Side-chain swaps in a nanobody modelled against a Vibrionales lipocalin-like protein

Target, a lipocalin-like domain-containing protein from Vibrionales (possibly a single domain of it): MIDRNELAGTRWHCKTIKTGFMTQAFQPYQSLYERMTFTFQSDDTFMITESVKIEGKDGQVSKLEHHSSGRYSLKDGELSISIVDYSPTTETSDPVINQEYSSYEGLNVDYSAIVTEDSLYLFNKNRFEIFNWVCFKVQK

Starting nanobody: QVQLVESGGALVQPGGSLRLSCAASGFTYDINVVRWYRQAPGKEREWVAGMLLKRGKTSYEDSVKGRFTISRDDARNTVYLQMNSLKPEDTAVYYCNVLSNGYYWGQGTQVTVSS

A model of the two together, with the target as the first chain:
């Protein structure tokens, strides 16, 4: 089981694991709430839908939503994804925030991954400023 | 050890031009985004321009659009900010900011636009 690709054909609803700080680009804001659906379409392709709510210090809420896709590999508890396409569906009025998310296009992102029957934990290995993810399997 | 070094700041008359440079060294991770910020005396630091290095996409704060251009030289690992039609309100310390495996800042370079 551990030596097989356990992610292929699965879908996960994910939320960020609290890190105790907001990244530098988000310092002007009060809070950040991220939800992601991570779909492993095949042995090596994936799709992400992410919804982000950003609360300003005045209580105003902005939204950013996107679809992203590409290729992945799972090896020895290491999940590597290569983001090929980033398609925003909703952007904020803040170009710095929009850039934070669109900068993933063309990148490789590496996670330490812990996979159980119904949970997936992703710990980012490349970027200190990115939140980690806790995910729960979507039942059909 | 990661370093960002800005240069090119100077005193210039209104309507003049300057080119700022941000030279990056010591990065072992990809550089994803390069940004220019500026801070005038008594004001908060504000974003001016940014470039997504993988795709070469640029964006600019409204007050500098058409006057400022961000560009790069991958061979020298350097990003430039060409500033044309400079105005007194462009007077500030200009900072290079890099997103890689974290955020990195240069020391800043002073731009003064005055008669």
């Amino acid at each position: 089981m551990i030596d097989r690709n356990e992610l292929a054909g699965t879908r996960w609803h994910c939320k960020t694991i609290k890190t105790g700080f907001m990244t530098q680009a988000f310092q002007p804001y009060q809070s950040l709430y991220e939800r992601m659906t991570f779909t492993f379409q095949s042995d090596d392709t994936f799709m992400i839908t992410e919804s982000v709510k950003i609360e300003g210090k005045d209580g105003q809420v902005s939204k950013l939503e996107h679809h992203s896709s590409g290729r992945y590999s799972l090896k020895d508890g290491e999940l590597s994804i290569s983001i090929v396409d980033y398609s925003p569906t909703t952007e904020t009025s803040d170009p710095v925030i929009n850039q934070e998310y669109s900068s993933y296009e063309g990148l490789n992102v590496d996670y330490s991954a812990i996979v159980t029957e119904d949970s997936l934990y992703l710990f980012n290995k490349n970027r200190f400023e990115i939140f980690n993810w806790v995910c729960f399997k979507v039942q059909k | 050890q990661v370093q960002l070094v800005e240069s090119g700041g100077a005193l210039v008359q209104p309507g003049g031009s300057l080119r700022l440079s941000c030279a990056a060294s010591g990065f072992t991770y990809d550089i994803n985004v390069v940004r220019w910020y500026r801070q005038a005396p008594g004001k908060e630091r504000e974003w001016v321009a940014g470039m997504l290095l993988k795709r070469g996409k640029t964006s600019y704060e409204d007050s500098v659009k058409g006057r400022f251009t961000i560009s790069r030289d991958d061979a020298r690992n350097t990003v430039y900010l060409q500033m044309n039609s400079l105005k007194p309100e462009d007077t500030a310390v200009y900072y290079c900011n890099v997103l890689s495996n974290g955020y990195y800042w240069g020391q800043g370079t002073q731009v003064t636009v005055s008669s």

The site comprised target helix residues Q24, A25, P95, V96, Q99, E100, S102 and S103, strand residues D85 and G106 to N108, and loop residues M22, T23, E105 and N126 to F128. Nanobody numbering is sequential rather than by an antibody scheme, and every swap was in the nanobody. All structures and binding changes were computed, not measured in the laboratory.

Trial 1 made the swap G50W in CDR2, where the glycine only grazed target Q99. In our computational screen, G50W was predicted to weaken binding greatly relative to the starting design. No reliable pose emerged, probably because an indole ring could not fit so close to the target helix.

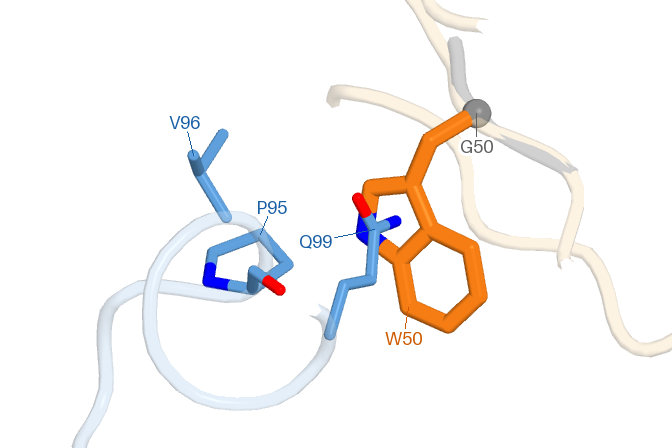
G50W overlaid on the earlier pose near target P95, V96 and Q99, with the old side chain gray, the new one orange and target residues blue. Dashes in these pictures mark polar contacts in a single prediction; the discussion ignores those that don't recur across predictions.

Trial 2 tested N97D at the base of CDR3, where the asparagine lightly touched target Q24. For predicted binding, the swap was strongly detrimental, and the complex could not be modelled with confidence. Aspartate has nearly the same shape, so the likely problem was its charge or the loss of the amide hydrogen-bond donor.

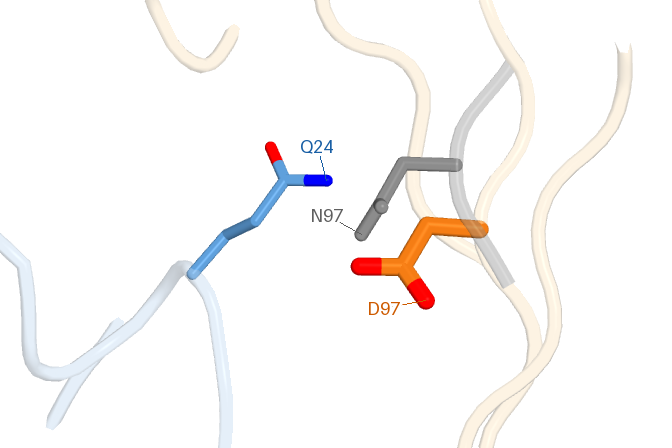
N97D beside target Q24.

Trial 3 introduced N32E in CDR1, replacing an asparagine that packed against target L107. This binder was expected to bind far less avidly than the working design, still the starting sequence. Its placement was uncertain; a longer, charged side chain may have been hard to accommodate beside the leucine.

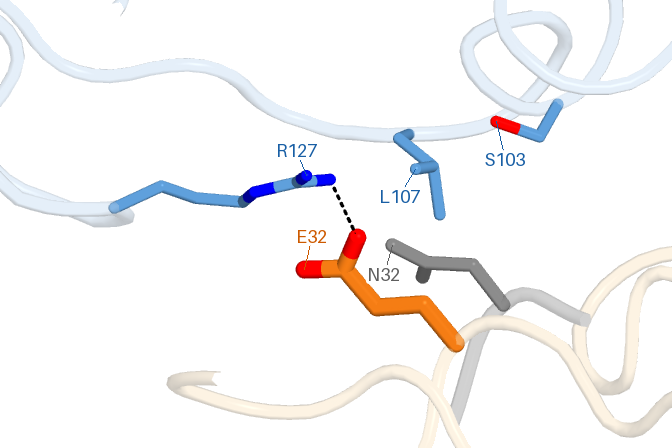
N32E with target S103, L107 and R127.

Trial 4 made L99P in CDR3, where the leucine brushed target E100, S103 and R127. Carrying L99P, the modelled complex appeared much less stable than that of the working design. It had no dependable pose. Proline removes a backbone NH and restricts the chain, which may have distorted the loop.

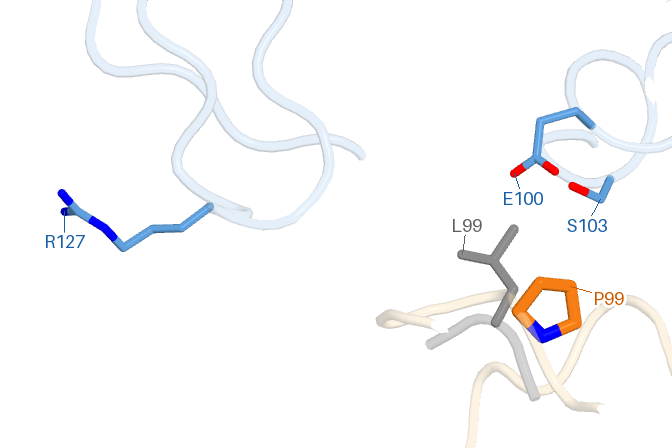
L99P with target E100, S103 and R127.

Trial 5 tested G50S, again at the glycine bordering target Q99. The swap was predicted to strengthen binding and was carried forward. S50 formed a hydrogen bond to Q99, while the bond from nanobody S59 to that residue disappeared. A hydroxyl was apparently small enough to fit here and well placed to meet the glutamine amide.

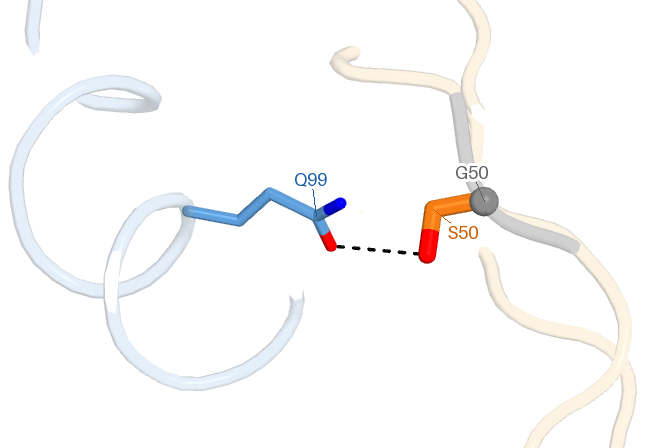
G50S beside target Q99.

Trial 6 added N32G, removing the side chain that rested on target L107. In terms of computed binding, this was beneficial, and the working design became G50S+N32G. G32 itself only skimmed target S103, but its neighbours rearranged: nanobody I31 now packed on target G106 and L107, and V33 on S103. Nanobody Y29 lost its contact with target N126, D30 its contact with L107, and R35 its hydrogen bond to Q99. Glycine probably gave CDR1 the room or flexibility to settle its hydrophobic residues against the target.

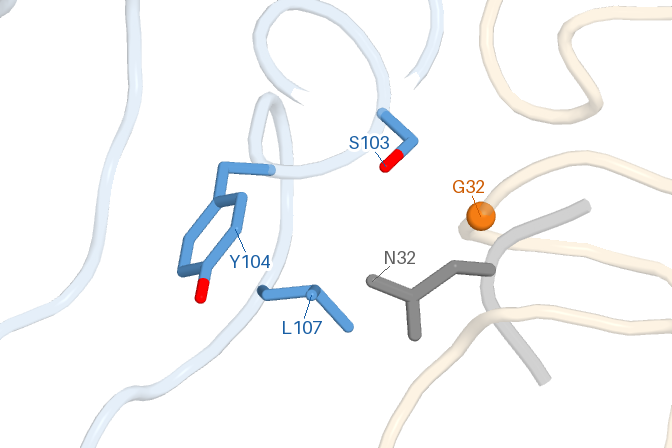
N32G with target S103, Y104 and L107.

Trial 7 made S100Q in CDR3, at a serine joined to target R127 by a backbone hydrogen bond. The variant was expected to bind much less avidly than the working design. Q100 lacked that bond and made only glancing contact with target L107, suggesting that the longer side chain displaced the loop.

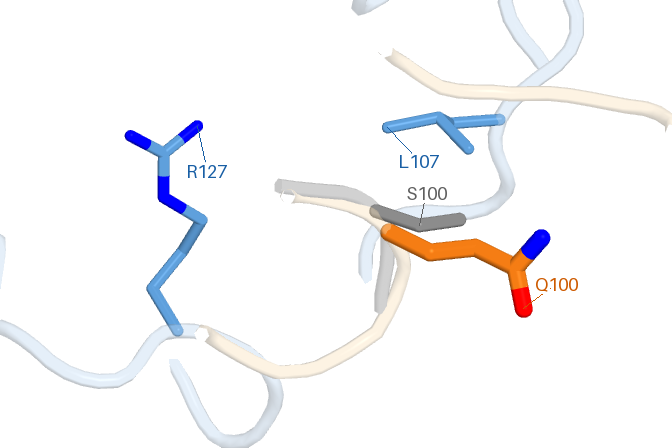
S100Q with target L107 and R127.

Trial 8 tested Y103R in CDR3. In the working design, the tyrosine packed on target T23 and F128 and hydrogen-bonded to the backbone of Q24. With Y103R, the predicted complex appeared less stable. The arginine kept the T23 contact, packed on target E129 and formed salt bridges with E100 and E129. These charge pairs apparently did not make up for the lost F128 packing and Q24 bond.

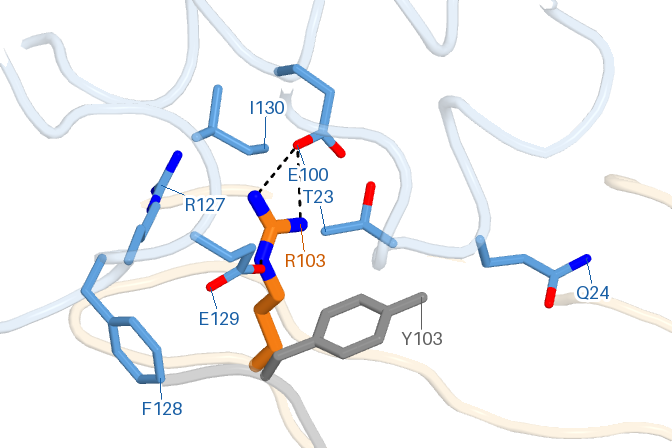
Y103R with target T23, Q24, E100, F128 and E129.

Trial 9 replaced the same tyrosine with a smaller ring, Y103H. The screen predicted weaker binding than for the working design. Histidine retained only the packing on target T23. Both swaps thus gave up F128 and the Q24 backbone, which tyrosine's larger ring and hydroxyl seemed suited to reach together.

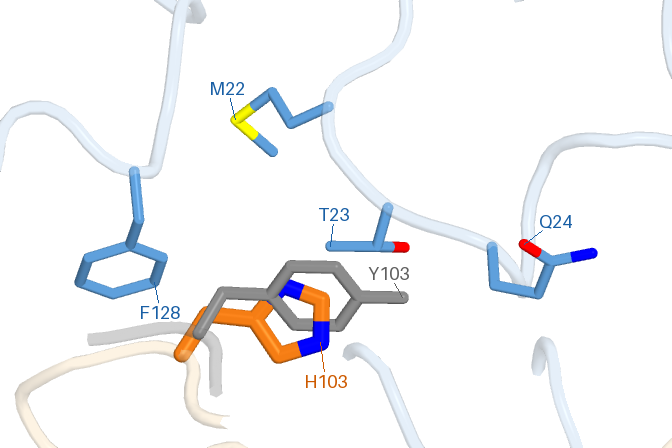
Y103H with target M22, T23, Q24 and F128.

Trial 10 made R55E in CDR2, where the arginine formed a salt bridge with target E105. The effect on predicted binding was severely detrimental, and no convincing pose was found. Reversing the charge presumably turned attraction into repulsion near target E105 and D85.

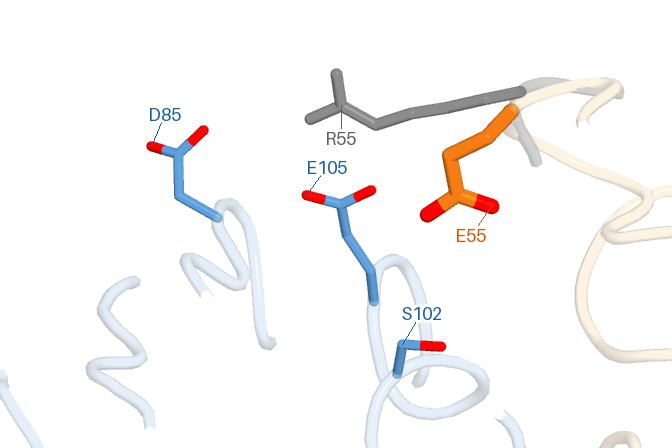
R55E overlaid on the earlier pose, with target D85, S102 and E105.

Trial 11 tested S50L at the serine hydrogen-bonded to target Q99. This binder was predicted to bind far less avidly than the working design, and its position on the target was unresolved. Leucine cannot supply that bond, but neither could the original glycine, so bulk was the likelier cause, as with tryptophan.

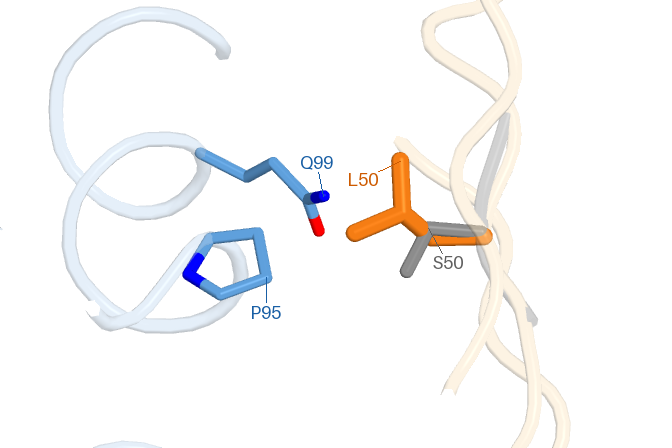
S50L overlaid on the earlier pose, with target P95 and Q99.

Trial 12 introduced G32Q at the CDR1 glycine that just reached target S103. The modelled complex appeared far less stable than that of the working design and lacked a trustworthy pose. Since neutral glutamine fared poorly, as glutamate had earlier, side-chain length seemed to matter more than charge here.

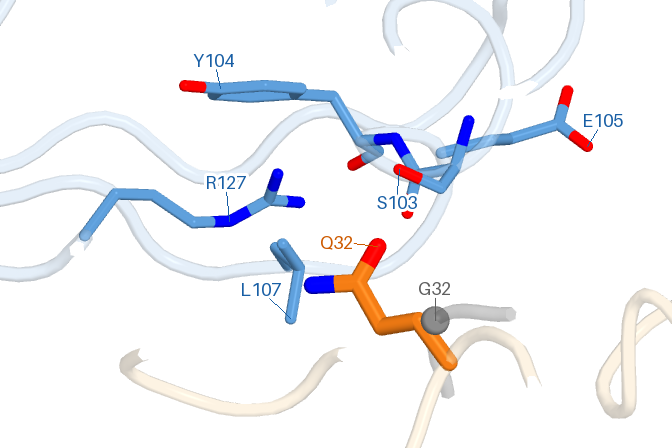
G32Q overlaid on the earlier pose, with target S103, Y104, E105, L107 and R127.

Trial 13 made L99I, at a leucine that by now packed on target E100. The swap was predicted to weaken binding sharply. Isoleucine touched target E100, S103 and R127 only lightly, and nanobody Y103 lost its packing on target F128. Like proline, a β-branched residue may have altered the shape of CDR3, even though its size matched that of leucine.

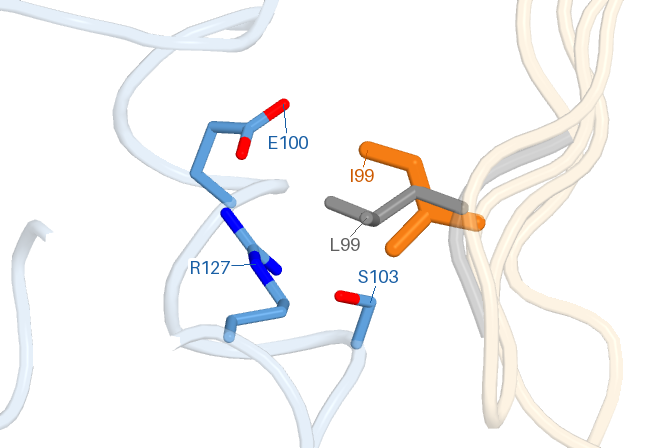
L99I with target E100, S103 and R127.

Trial 14 tested K54Y in CDR2, where the lysine had only marginal contact with target E105 and G106. For computed binding, the swap was highly detrimental, leaving no well-defined pose. Such light contacts did not explain the size of the effect, although ring bulk or the loss of a positive charge near E105 may have contributed.

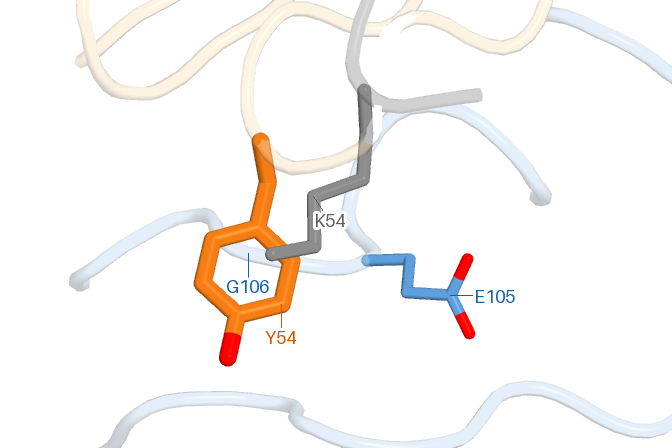
K54Y with target E105 and G106.

Trial 15 made G102R in CDR3, at a glycine with no consistent target contact. The variant was expected to bind about as avidly as the working design and was not kept. The arginine likewise found no steady partner, which probably explains why it was tolerated. Elsewhere, nanobody R45 gained a backbone hydrogen bond with target Q24, and Y103 traded its Q24 bond for packing and hydrogen bonding with target E100.

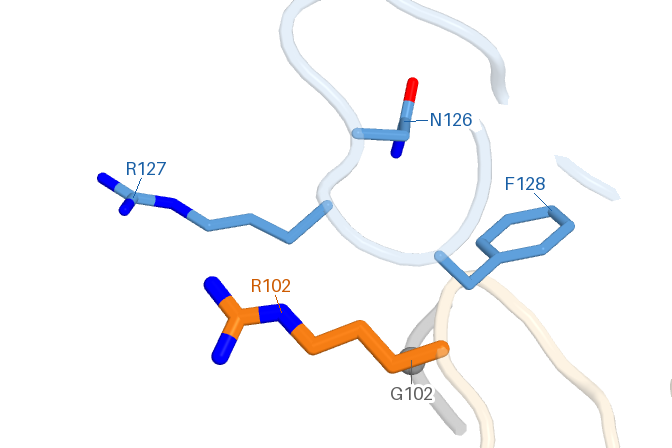
G102R with target N126, R127 and F128.

Trial 16 tested S59K in CDR2, whose serine had regained its hydrogen bond to target Q99 in the working design. Carrying S59K, the predicted complex appeared less stable. The lysine packed on target P95 and Q99 without that bond, and nanobody S100 lost its backbone bond to target R127. The added packing seemed a poor exchange for those polar links.

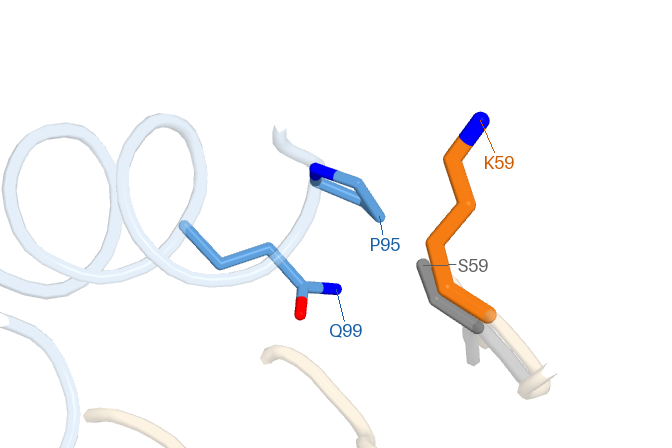
S59K with target P95 and Q99.

The best design overall was G50S+N32G, which had a confidently modelled interface and was predicted to bind far better than the starting nanobody.

Final nanobody: QVQLVESGGALVQPGGSLRLSCAASGFTYDIGVVRWYRQAPGKEREWVASMLLKRGKTSYEDSVKGRFTISRDDARNTVYLQMNSLKPEDTAVYYCNVLSNGYYWGQGTQVTVSS

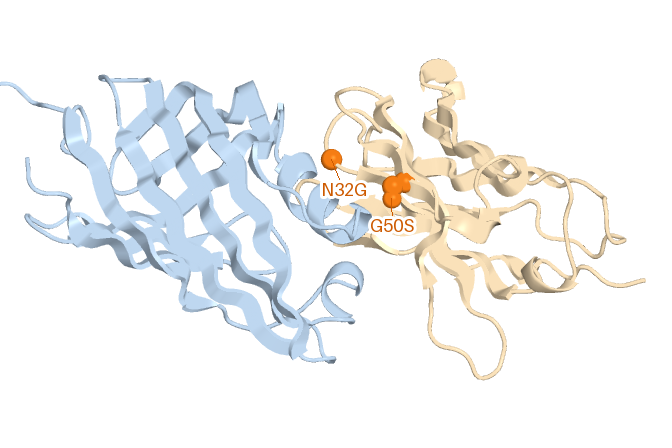
The final complex, with the target pale blue, the nanobody pale orange and the swapped positions, G50S and N32G, as orange spheres.

The predictions favored a binder that approached the target's P95 to S103 helix closely, with small residues where space appeared tight. These were serines at nanobody positions 50 and 59 to hydrogen-bond with target Q99, and glycine at 32, with I31 and V33 packing on target G106, L107 and S103. Positive charge suited the acidic residues at two points, with nanobody R55 pairing with target E105 and the untested R35 with E100. In CDR3, the models preferred leucine at 99 against target E100, serine at 100 for the backbone bond to R127, and tyrosine at 103 to span T23, Q24 and F128. Nanobody W47 and L52 on the helix, and Y37, R45 and W105 around target Q24, completed the interface but were never varied. Position 102 tolerated arginine without benefit. The predictions argued against bulk at 50, long side chains at 32, 59 and 100, acidic residues at 55 and 97, proline or isoleucine at 99, tyrosine at 54, and replacing Y103 with histidine or arginine, even for new salt bridges.